# Varying a helical minibinder against a Capnocytophaga toxin

The target is a toxin from Capnocytophaga, or possibly one domain of it: MNYKFKATPNFAKELKTLAKKYKSLKQDIEELKKEYEENPLLGNSLGGGYRKIRLKISSKKQGKRGGARVITHEVILNIATDEETTSVLLISIYDKSDFSTIDITPFKDFVKEYREQEEENLKNK

The starting design is a minibinder of 63 residues: MSEVEYYKELIAEDPKKALIPISKRAAELKEKLKNPEKYSKSETTSMWRIYYRLTGFEYKLEQ

The two are predicted to dock like this:
Amino acid sequence: MNYKFKATPNFAKELKTLAKKYKSLKQDIEELKKEYEENPLLGNSLGGGYRKIRLKISSKKQGKRGGARVITHEVILNIATDEETTSVLLISIYDKSDFSTIDITPFKDFVKEYREQEEENLKNK
Amino acid sequence: MSEVEYYKELIAEDPKKALIPISKRAAELKEKLKNPEKYSKSETTSMWRIYYRLTGFEYKLEQ
């Protein structure tokens, strides 16, 4: 199974901001990507291809329970071919101490447009 | 004119100057959303929508 990870502008900004507080955080995200590839059931499904994933913040030393949450969306591209790819969109990252939960409803239209453009790009290649 | 369209116009006029009010408004919304019980569900959904757009603008402007 091939994997592709992309970040939304919102995720990238949230990560940049939170990484100022927790210096390990960018590396923690790289480890999360490896975990995602090794465990296709990582996190909790929110339906519609969305997941909420607990992220351990190594510099916080409290384990995953006191860490961050990452919201993702995934689709499978080129099903049943050698090019079959799980395309993962990193949508949001937040510190659990700041929010117990967030509202993902505003992302749904963005994600729909992103996935339509992604599919269109595949046809033009 | 919606709040998001207002900030898009600021970016079009002067992207360097637009970053300051965008960052200030995004931080303000983040603080309000830490206490969502003070607002209706409709109000918080709108605030999340605006917040996500502003953080996206911030990222692009900082590149």
């Amino acid at each position: 199974m091939n994997y592709k990870f992309k970040a939304t502008p919102n995720f990238a900004k949230e990560l940049k901001t939170l990484a100022k507080k927790y210096k390990s955080l960018k590396q923690d995200i790289e480890e999360l990507k490896k975990e995602y590839e090794e465990n296709p059931l990582l996190g909790n499904s929110l339906g519609g291809g969305y997941r909420k994933i607990r992220l351990k913040i190594s510099s916080k030393k409290q384990g995953k329970r006191g860490g961050a949450r990452v919201i993702t969306h995934e689709v499978i591209l080129n099903i049943a071919t050698d090019e079959e790819t799980t395309s993962v969109l990193l949508i949001s990252i937040y510190d659990k101490s700041d929010f117990s939960t967030i509202d993902i409803t505003p992302f749904k239209d963005f994600v729909k447009e992103y996935r339509e453009q992604e599919e269109e790009n595949l046809k033009n290649k | 004119m919606s709040e998001v369209e207002y900030y898009k116009e600021l970016i079009a006029e002067d992207p360097k100057k637009a970053l300051i009010p965008i960052s200030k408004r995004a931080a303000e919304l983040k603080e309000k959303l830490k206490n969502p019980e003070k607002y209706s569900k409709s109000e918080t959904t709108s605030m999340w929508r605006i917040y996500y757009r502003l953080t996206g603008f911030e990222y692009k402007l900082e590149q």

The site brings together two stretches of the target. One is a helix near the N terminus, presenting P9, N10, A12 and the charged K13, E14 and K16. The other is a loop carrying the acidic D98 and D103 and the hydrophobic F99 and I102, which runs into a helix with T105, P106 and F107.

The binder lays helix 3 across both stretches. Its K41, T45, W48, R49 and Y52 face the loop and adjoining helix, while its T55, E58, Y59, K60 and E62 face the N-terminal helix. From helix 2, binder K30 and K34 reach the loop. All structures and effects here come from a computational prediction, and real binding may differ.

## 1. R49Y + K60I

The way I see it, R49Y + K60I is a large gain in predicted binding over the starting design. Binder Y49 rests on target P106, as the arginine did, while I60 gives up the lysine's contact with target P9. Binder T55 also loses its hydrogen bond to target N10.

An aromatic ring often sits well against proline, and shedding positive charge may help near the target's lysines, but I cannot separate the two substitutions. This candidate becomes the parent, the design on which further changes are made.

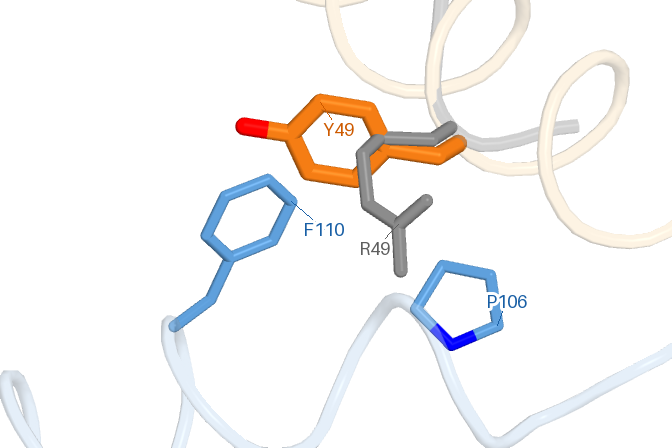
R49Y beside target P106 and F110, with the old side chain gray, the new one orange and target residues blue. Throughout, dashed lines are the polar contacts of just the one model drawn; only those that persist from model to model count as bonds in the text.

## 2. Y52V + T55E

With Y52V + T55E, predicted binding suffers badly. In the parent, binder Y52 lies against target F107, and T55 against target N10 and K13. The candidate cannot be placed reliably, so it has no new contacts to read. Valine probably lacks the ring's reach, and glutamate may sit poorly near target E14. The parent stays.

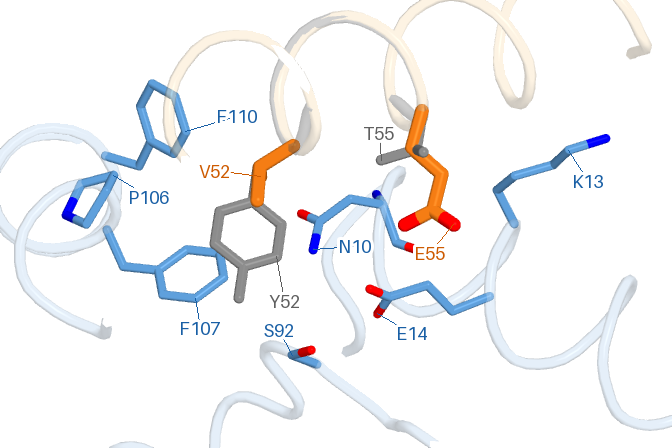
Y52V + T55E laid onto the parent's pose, near target N10, K13, E14 and F107.

## 3. P21A + Y51R + Y52H

Built from the parent, the P21A + Y51R + Y52H candidate is predicted to be much the weaker binder. Of the original binder residues, P21 has no lasting target contact, Y51 only grazes target E14, and Y52 leans on target F107. No dependable pose emerges. I suspect position 52 most, although replacing a proline could also reshape helix 2.

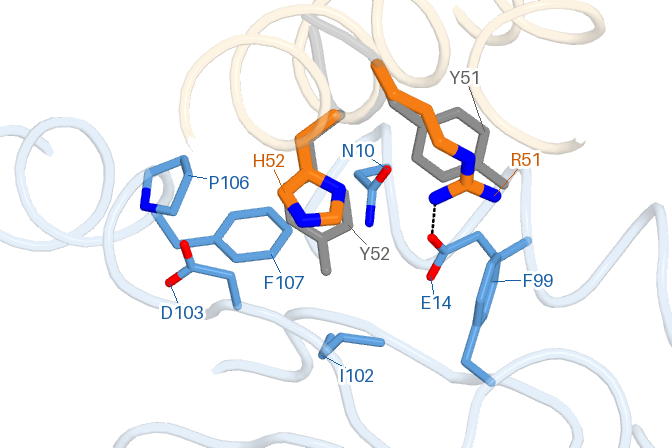
Y52H and Y51R, with target N10, E14, F99 and F107 among the residues shown.

## 4. E58R + Y59F + I60W

With E58R + Y59F + I60W in place, modelled binding is far weaker than the parent's. Binder E58 had lain along target K13, and Y59 had covered target P9, A12 and K13, while I60 had no regular partner. The new arrangement is too uncertain to interpret. Arginine beside a target lysine could be repulsive, but the missing hydroxyl or the bulky tryptophan may also contribute.

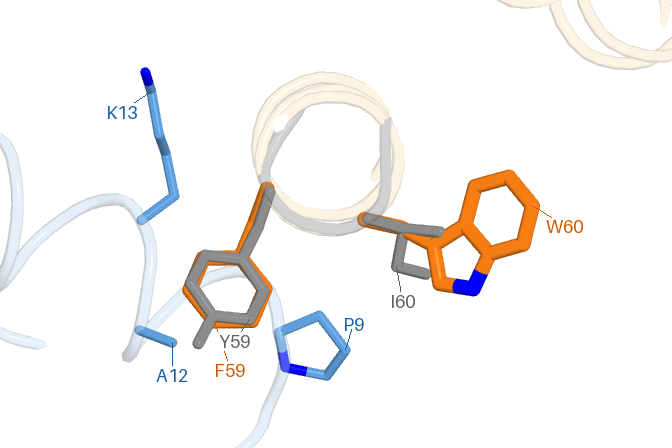
Y59F and I60W superposed on the parent's pose, beside target P9, A12 and K13.

## 5. L33I + Y59F

I read L33I + Y59F as a large loss for predicted binding. Binder F59 keeps the tyrosine's contacts with target P9, A12 and K13, and I33 meets target F99 more fully than leucine did.

The differences lie mostly elsewhere. Binder W48 leaves target I102 and D103 for P106, binder K30 loses a salt bridge to target D98, and binder Y52 gains hydrogen bonds to target T8 and N10. My inference is that the interface shifts, and the new bonds do not repay a looser hold on the loop.

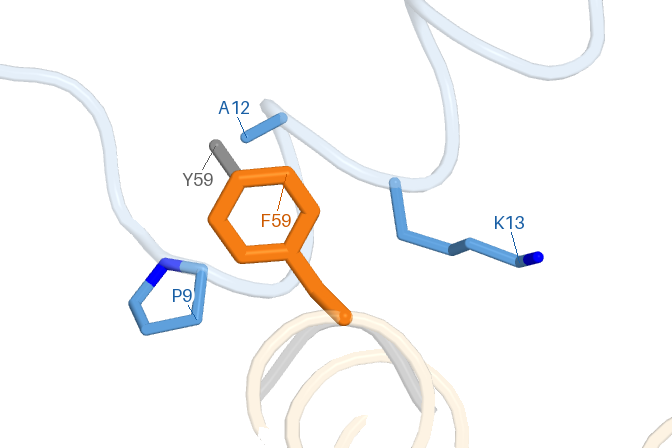
Y59F beside target P9, A12 and K13.

## 6. K41N + W48N + E62D

As for K41N + W48N + E62D, computed binding drops sharply. In the parent, binder K41 pairs with target D103, W48 spans target F99, I102 and D103, and E62 pairs with target K13 and K16. The candidate finds no convincing pose. It removes a charge, removes a broad ring and shortens an acid, any of which could be costly.

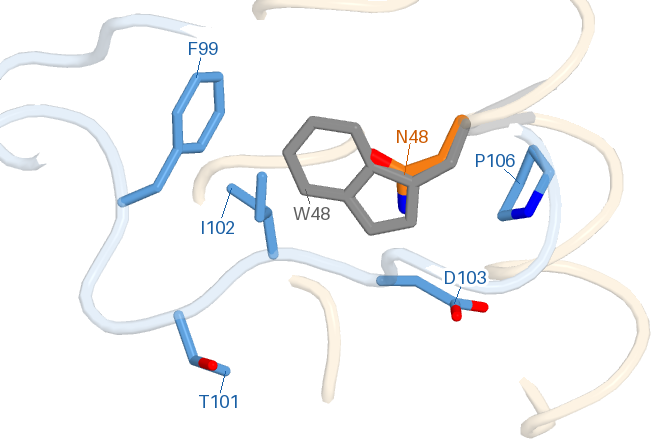
W48N placed on the parent's pose, near target F99, I102 and D103.

## 7. S42E + Y52H

The S42E + Y52H candidate is expected to bind far more weakly than its parent. Binder position 42 has no steady target contact either way. Binder H52 still reaches target F107 and adds a hydrogen bond to target N10, and binder L33 settles against target F99, but binder K41 loses its salt bridge to target D103.

Histidine, smaller and more polar, may fill the tyrosine's space poorly. The new glutamate could also distract its neighbour K41.

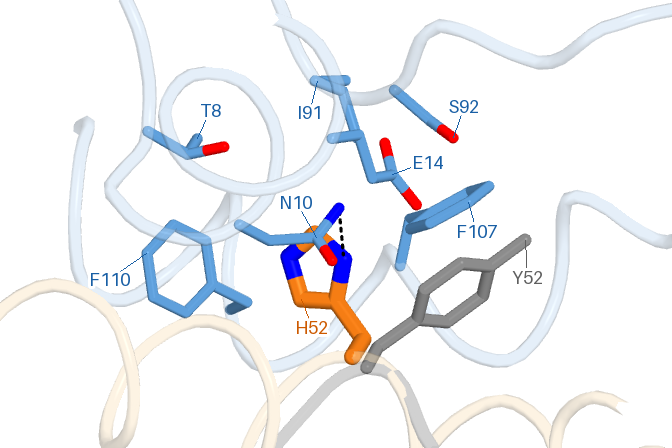
Y52H among target residues including T8, N10 and F107.

## 8. I50V

With I50V in place, predicted binding is stronger than the parent's. Neither isoleucine nor valine at this helix 3 position makes sustained contact with the target, so the contacts do not explain the gain. An effect on the binder's own packing is possible. The new parent carries R49Y + I50V + K60I.

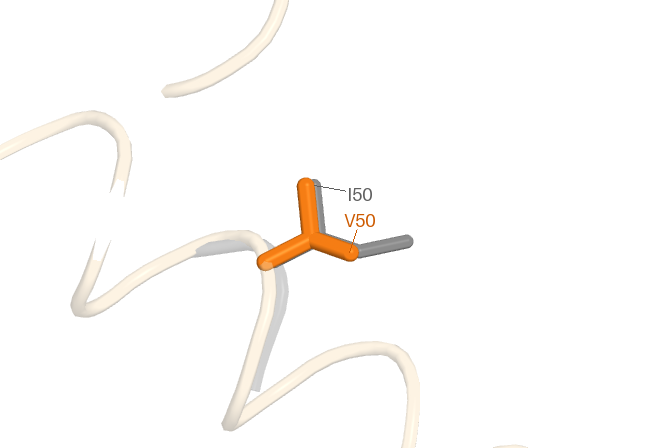
I50V, with no target residue close enough to be drawn.

## 9. K34F + Y51R + E62T

To my eye, K34F + Y51R + E62T is a heavy loss for modelled binding. Binder K34 had lain against target F99 and paired with target D98, whereas F34 merely brushes D98. Binder T62 loses the glutamate's salt bridges to target K13 and K16, and the bridges from binder K30 and K41 go too.

Binder R51 does pair with target E14 and touch F99, and binder Y49 and Y52 gain contacts. These apparently cannot replace the charge pairing lost at both ends of the site.

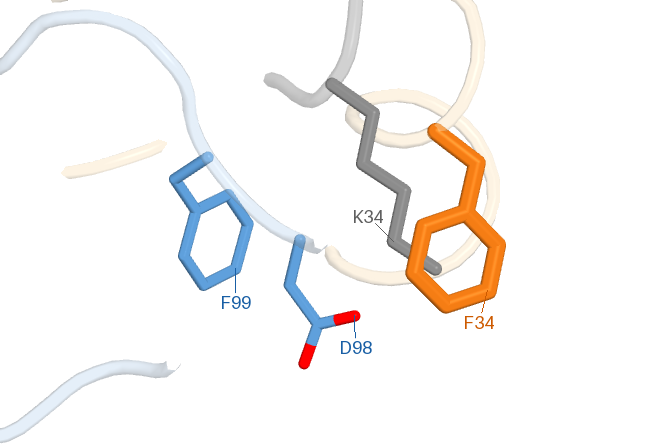
K34F beside target D98 and F99.

## 10. K30Y + K34A + Y52F

With K30Y + K34A + Y52F, expected binding suffers severely. Both binder lysines had paired with target D98 while resting on F99, and binder Y52 had met target P106 and F107. No reliable complex results. Lysine seems suited to this loop because it offers a charged tip for the acid and a hydrocarbon stem for the ring. With both lysines gone, I cannot judge the tyrosine's hydroxyl separately.

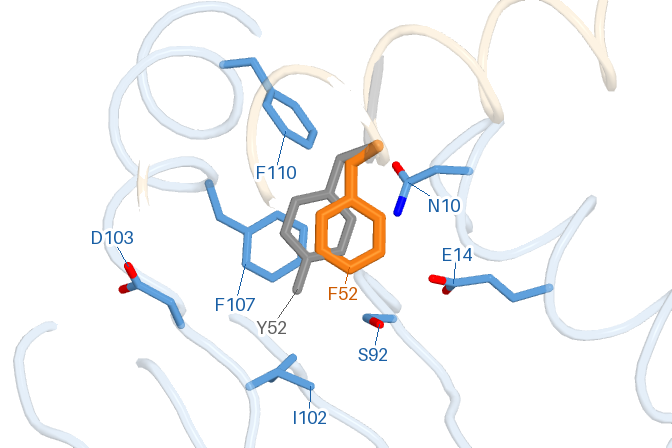
Y52F laid onto the parent's pose, near target N10, D103 and F107.

## 11. K30I + L33I + Y49F

Made from the parent, K30I + L33I + Y49F is by far the weaker binder in the prediction. Much of the packing survives: binder I30 and I33 still touch target F99, and F49 still covers target P106. However, I30 cannot keep the salt bridge to target D98, and binder W48 trades target D103 for P106. Binder T55 regains its hydrogen bond to target N10. The changes resemble those in candidate 5, which also carries L33I, so the lysine may not be the whole explanation.

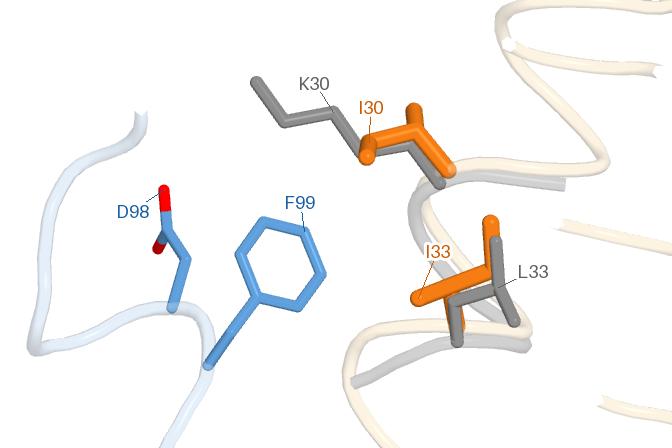
K30I and L33I beside target D98 and F99.

## 12. K30M + W48R

With K30M + W48R in place, computed binding falls far below the parent's, and the binder's position is uncertain. Methionine lacks the charge that binder K30 offered target D98. Arginine at position 48 might in principle pair with target D103, but it is probably a poor replacement for an indole spread over target F99 and I102.

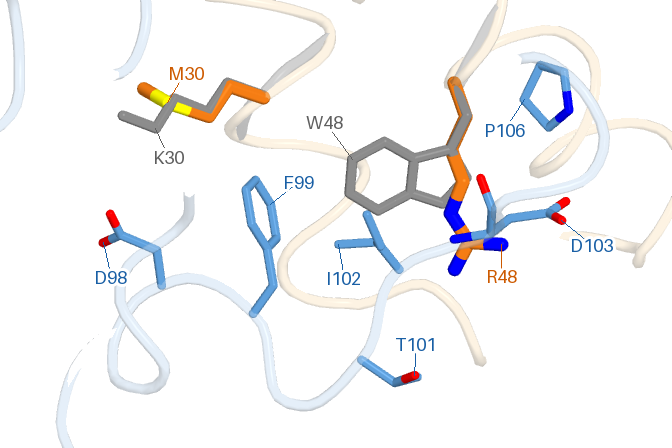
K30M + W48R superposed on the parent's pose, near target D98, F99, I102 and D103.

## 13. Y49I + Y51K + Y52H

I take Y49I + Y51K + Y52H to be a major loss for predicted binding. Binder I49 stays on target P106, and K51 gains a salt bridge to target E14. Binder H52 keeps target F107 and hydrogen bonds to N10, but leaves P106. Meanwhile, binder K30 and K34 both lose their bridges to target D98. As in candidate 9, pairing with target E14 comes with weaker pairing at the loop, which looks like a poor trade.

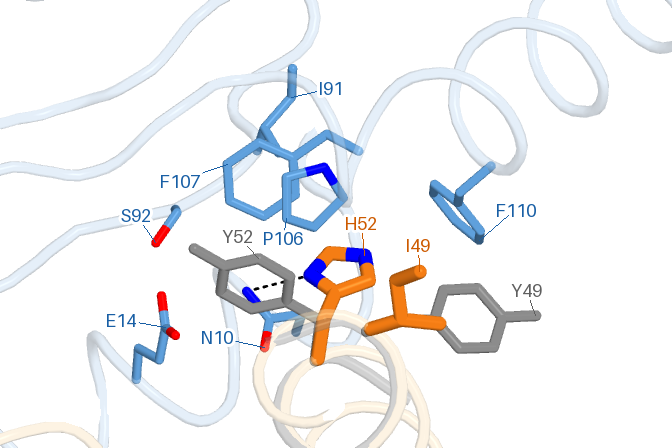
Y52H and Y49I near target N10, P106, F107 and F110.

## 14. T45W + Y52Q

In the case of T45W + Y52Q, modelled binding suffers greatly. Binder W45 lies on target T105 and P106 but lacks the threonine's hydrogen bond to target D103, which also loses its bridge to binder K41. Binder Q52 touches target N10 and F107, where tyrosine had touched P106 and F107. Either the loss of the acid's polar partners or the loss of the ring at 52 could account for this.

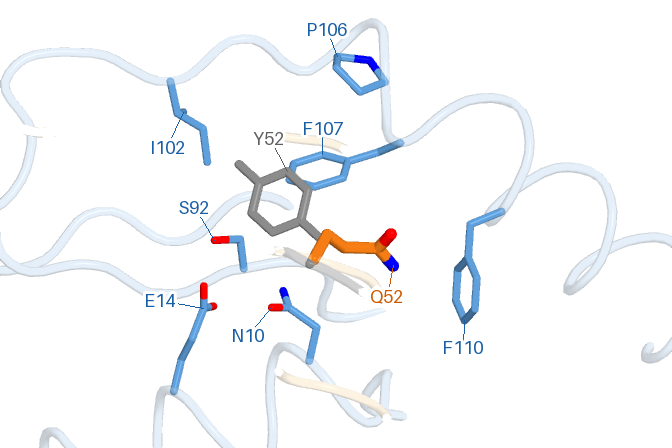
Y52Q among target residues including N10, P106 and F107.

## 15. G56S

The G56S candidate is predicted to be neither stronger nor weaker than its parent. Binder G56 only skims target P9 and N10. Serine adds a hydrogen bond to the backbone of N10, while binder T45 loses contact with target T105. A new hydrogen bond often gains little because it replaces one to water, which may be the case here. The parent keeps its glycine.

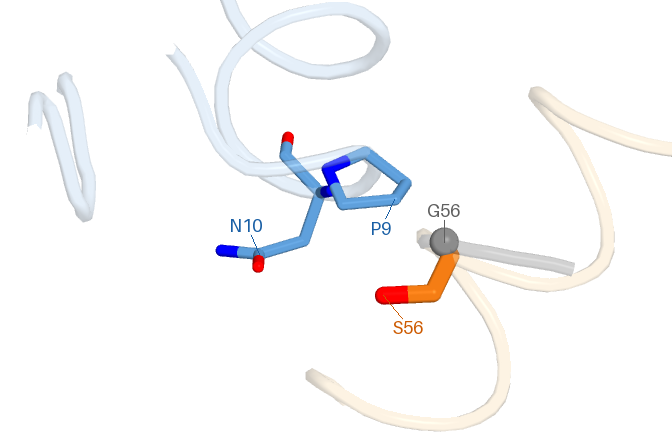
G56S beside target P9 and N10.

## 16. K30I + W48Y

With K30I + W48Y in place, expected binding is much weaker than the parent's, and no trustworthy pose appears. Isoleucine again removes the charge facing target D98. Tyrosine keeps binder position 48 aromatic but offers target F99, I102 and D103 less surface than tryptophan. An aromatic ring there evidently does not suffice, at least with the lysine missing.

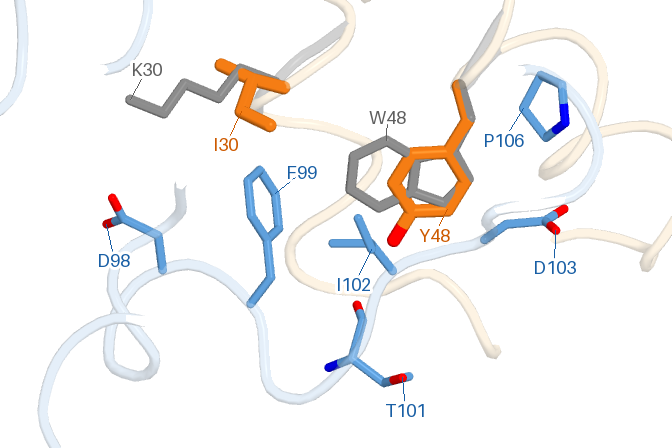
K30I + W48Y placed on the parent's pose, near target D98, F99, I102 and D103.

## 17. R53N + T55L + I60F

The way I see it, R53N + T55L + I60F is a gain for predicted binding. Binder L55 keeps the threonine's contacts with target N10 and K13 and extends to E14. Binder F60 sits on target P9, as I60 does in this parent, while binder Y59 lets go of that proline. Position 53 has no steady target contact before or after. Binder K30 and Y52 add packing against target D98 and N10, respectively.

Leucine plausibly suits the hydrocarbon stems of the target's charged side chains, and phenylalanine the proline ring, though no substitution is isolated. All three pass into the new parent.

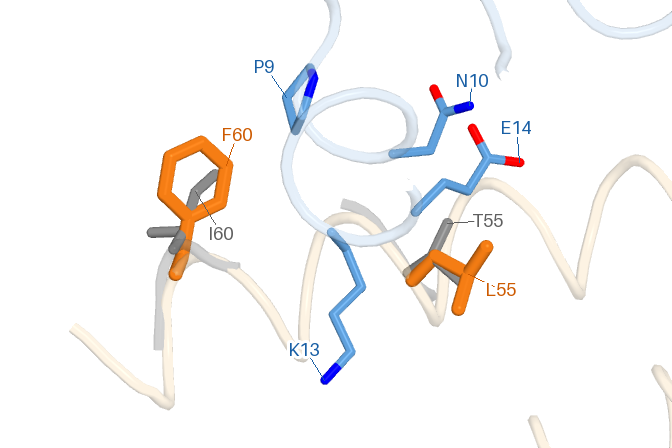
T55L and I60F beside target P9, N10, K13 and E14.

## 18. K34R + L55F

With K34R + L55F, predicted binding deteriorates sharply. Binder K34 had engaged target D98 and F99, and L55 had fitted against target N10, K13 and E14. The candidate has no well-defined placement. Since the substitutions preserve charge and hydrophobicity, respectively, I suspect that size or shape is the problem at one position or both.

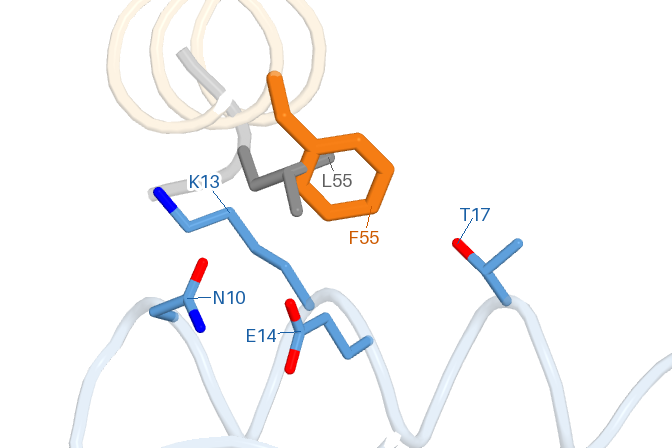
L55F beside target N10, K13, E14 and T17.

## The best design and what the target wants

Candidate 17 ranks highest. It carries R49Y + I50V + R53N + T55L + K60F relative to the start, has a confidently modelled interface and is predicted to bind far better.

Its sequence is: MSEVEYYKELIAEDPKKALIPISKRAAELKEKLKNPEKYSKSETTSMWYVYYNLLGFEYFLEQ

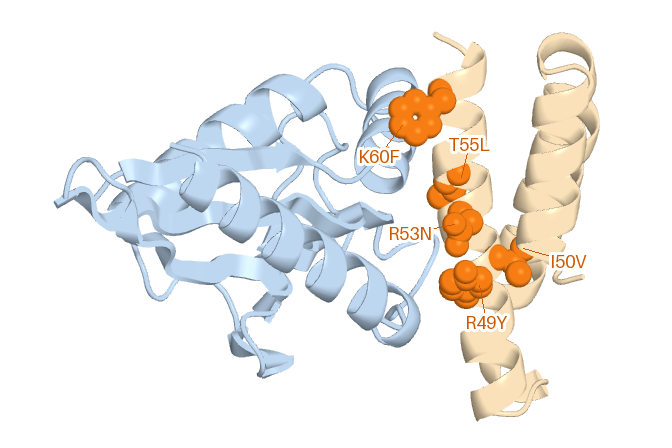
The whole final complex, with the target pale blue, the binder pale orange and side chains that differ from the start as orange spheres.

The predictions favor an aromatic centre on binder helix 3: tryptophan at 48 over target F99, I102 and D103, tyrosine at 49 on target P106, and tyrosine at 52 against target N10 and F107. Toward the target's N-terminal helix, they favor leucine at 55 across target N10, K13 and E14, tyrosine at 59 on target A12 and K13, and phenylalanine at 60 on target P9. Valine is preferred to isoleucine at binder position 50, without any steady contact.

Around this packing, they favor complementary charges. Binder K30 and K34 pair with target D98, binder K41 and the hydrogen-bonding T45 hold target D103, and binder E62 pairs with target K13 and K16, with binder E58 alongside.

They disfavor candidates that shrink binder W48 or Y52, or that give up the salt bridges to the acidic loop for new contacts elsewhere. Even the conservative pairs L33I + Y59F and K34R + L55F fare badly. Most substitutions come in groups, so these preferences are firmer as an overall pattern than as verdicts on single residues.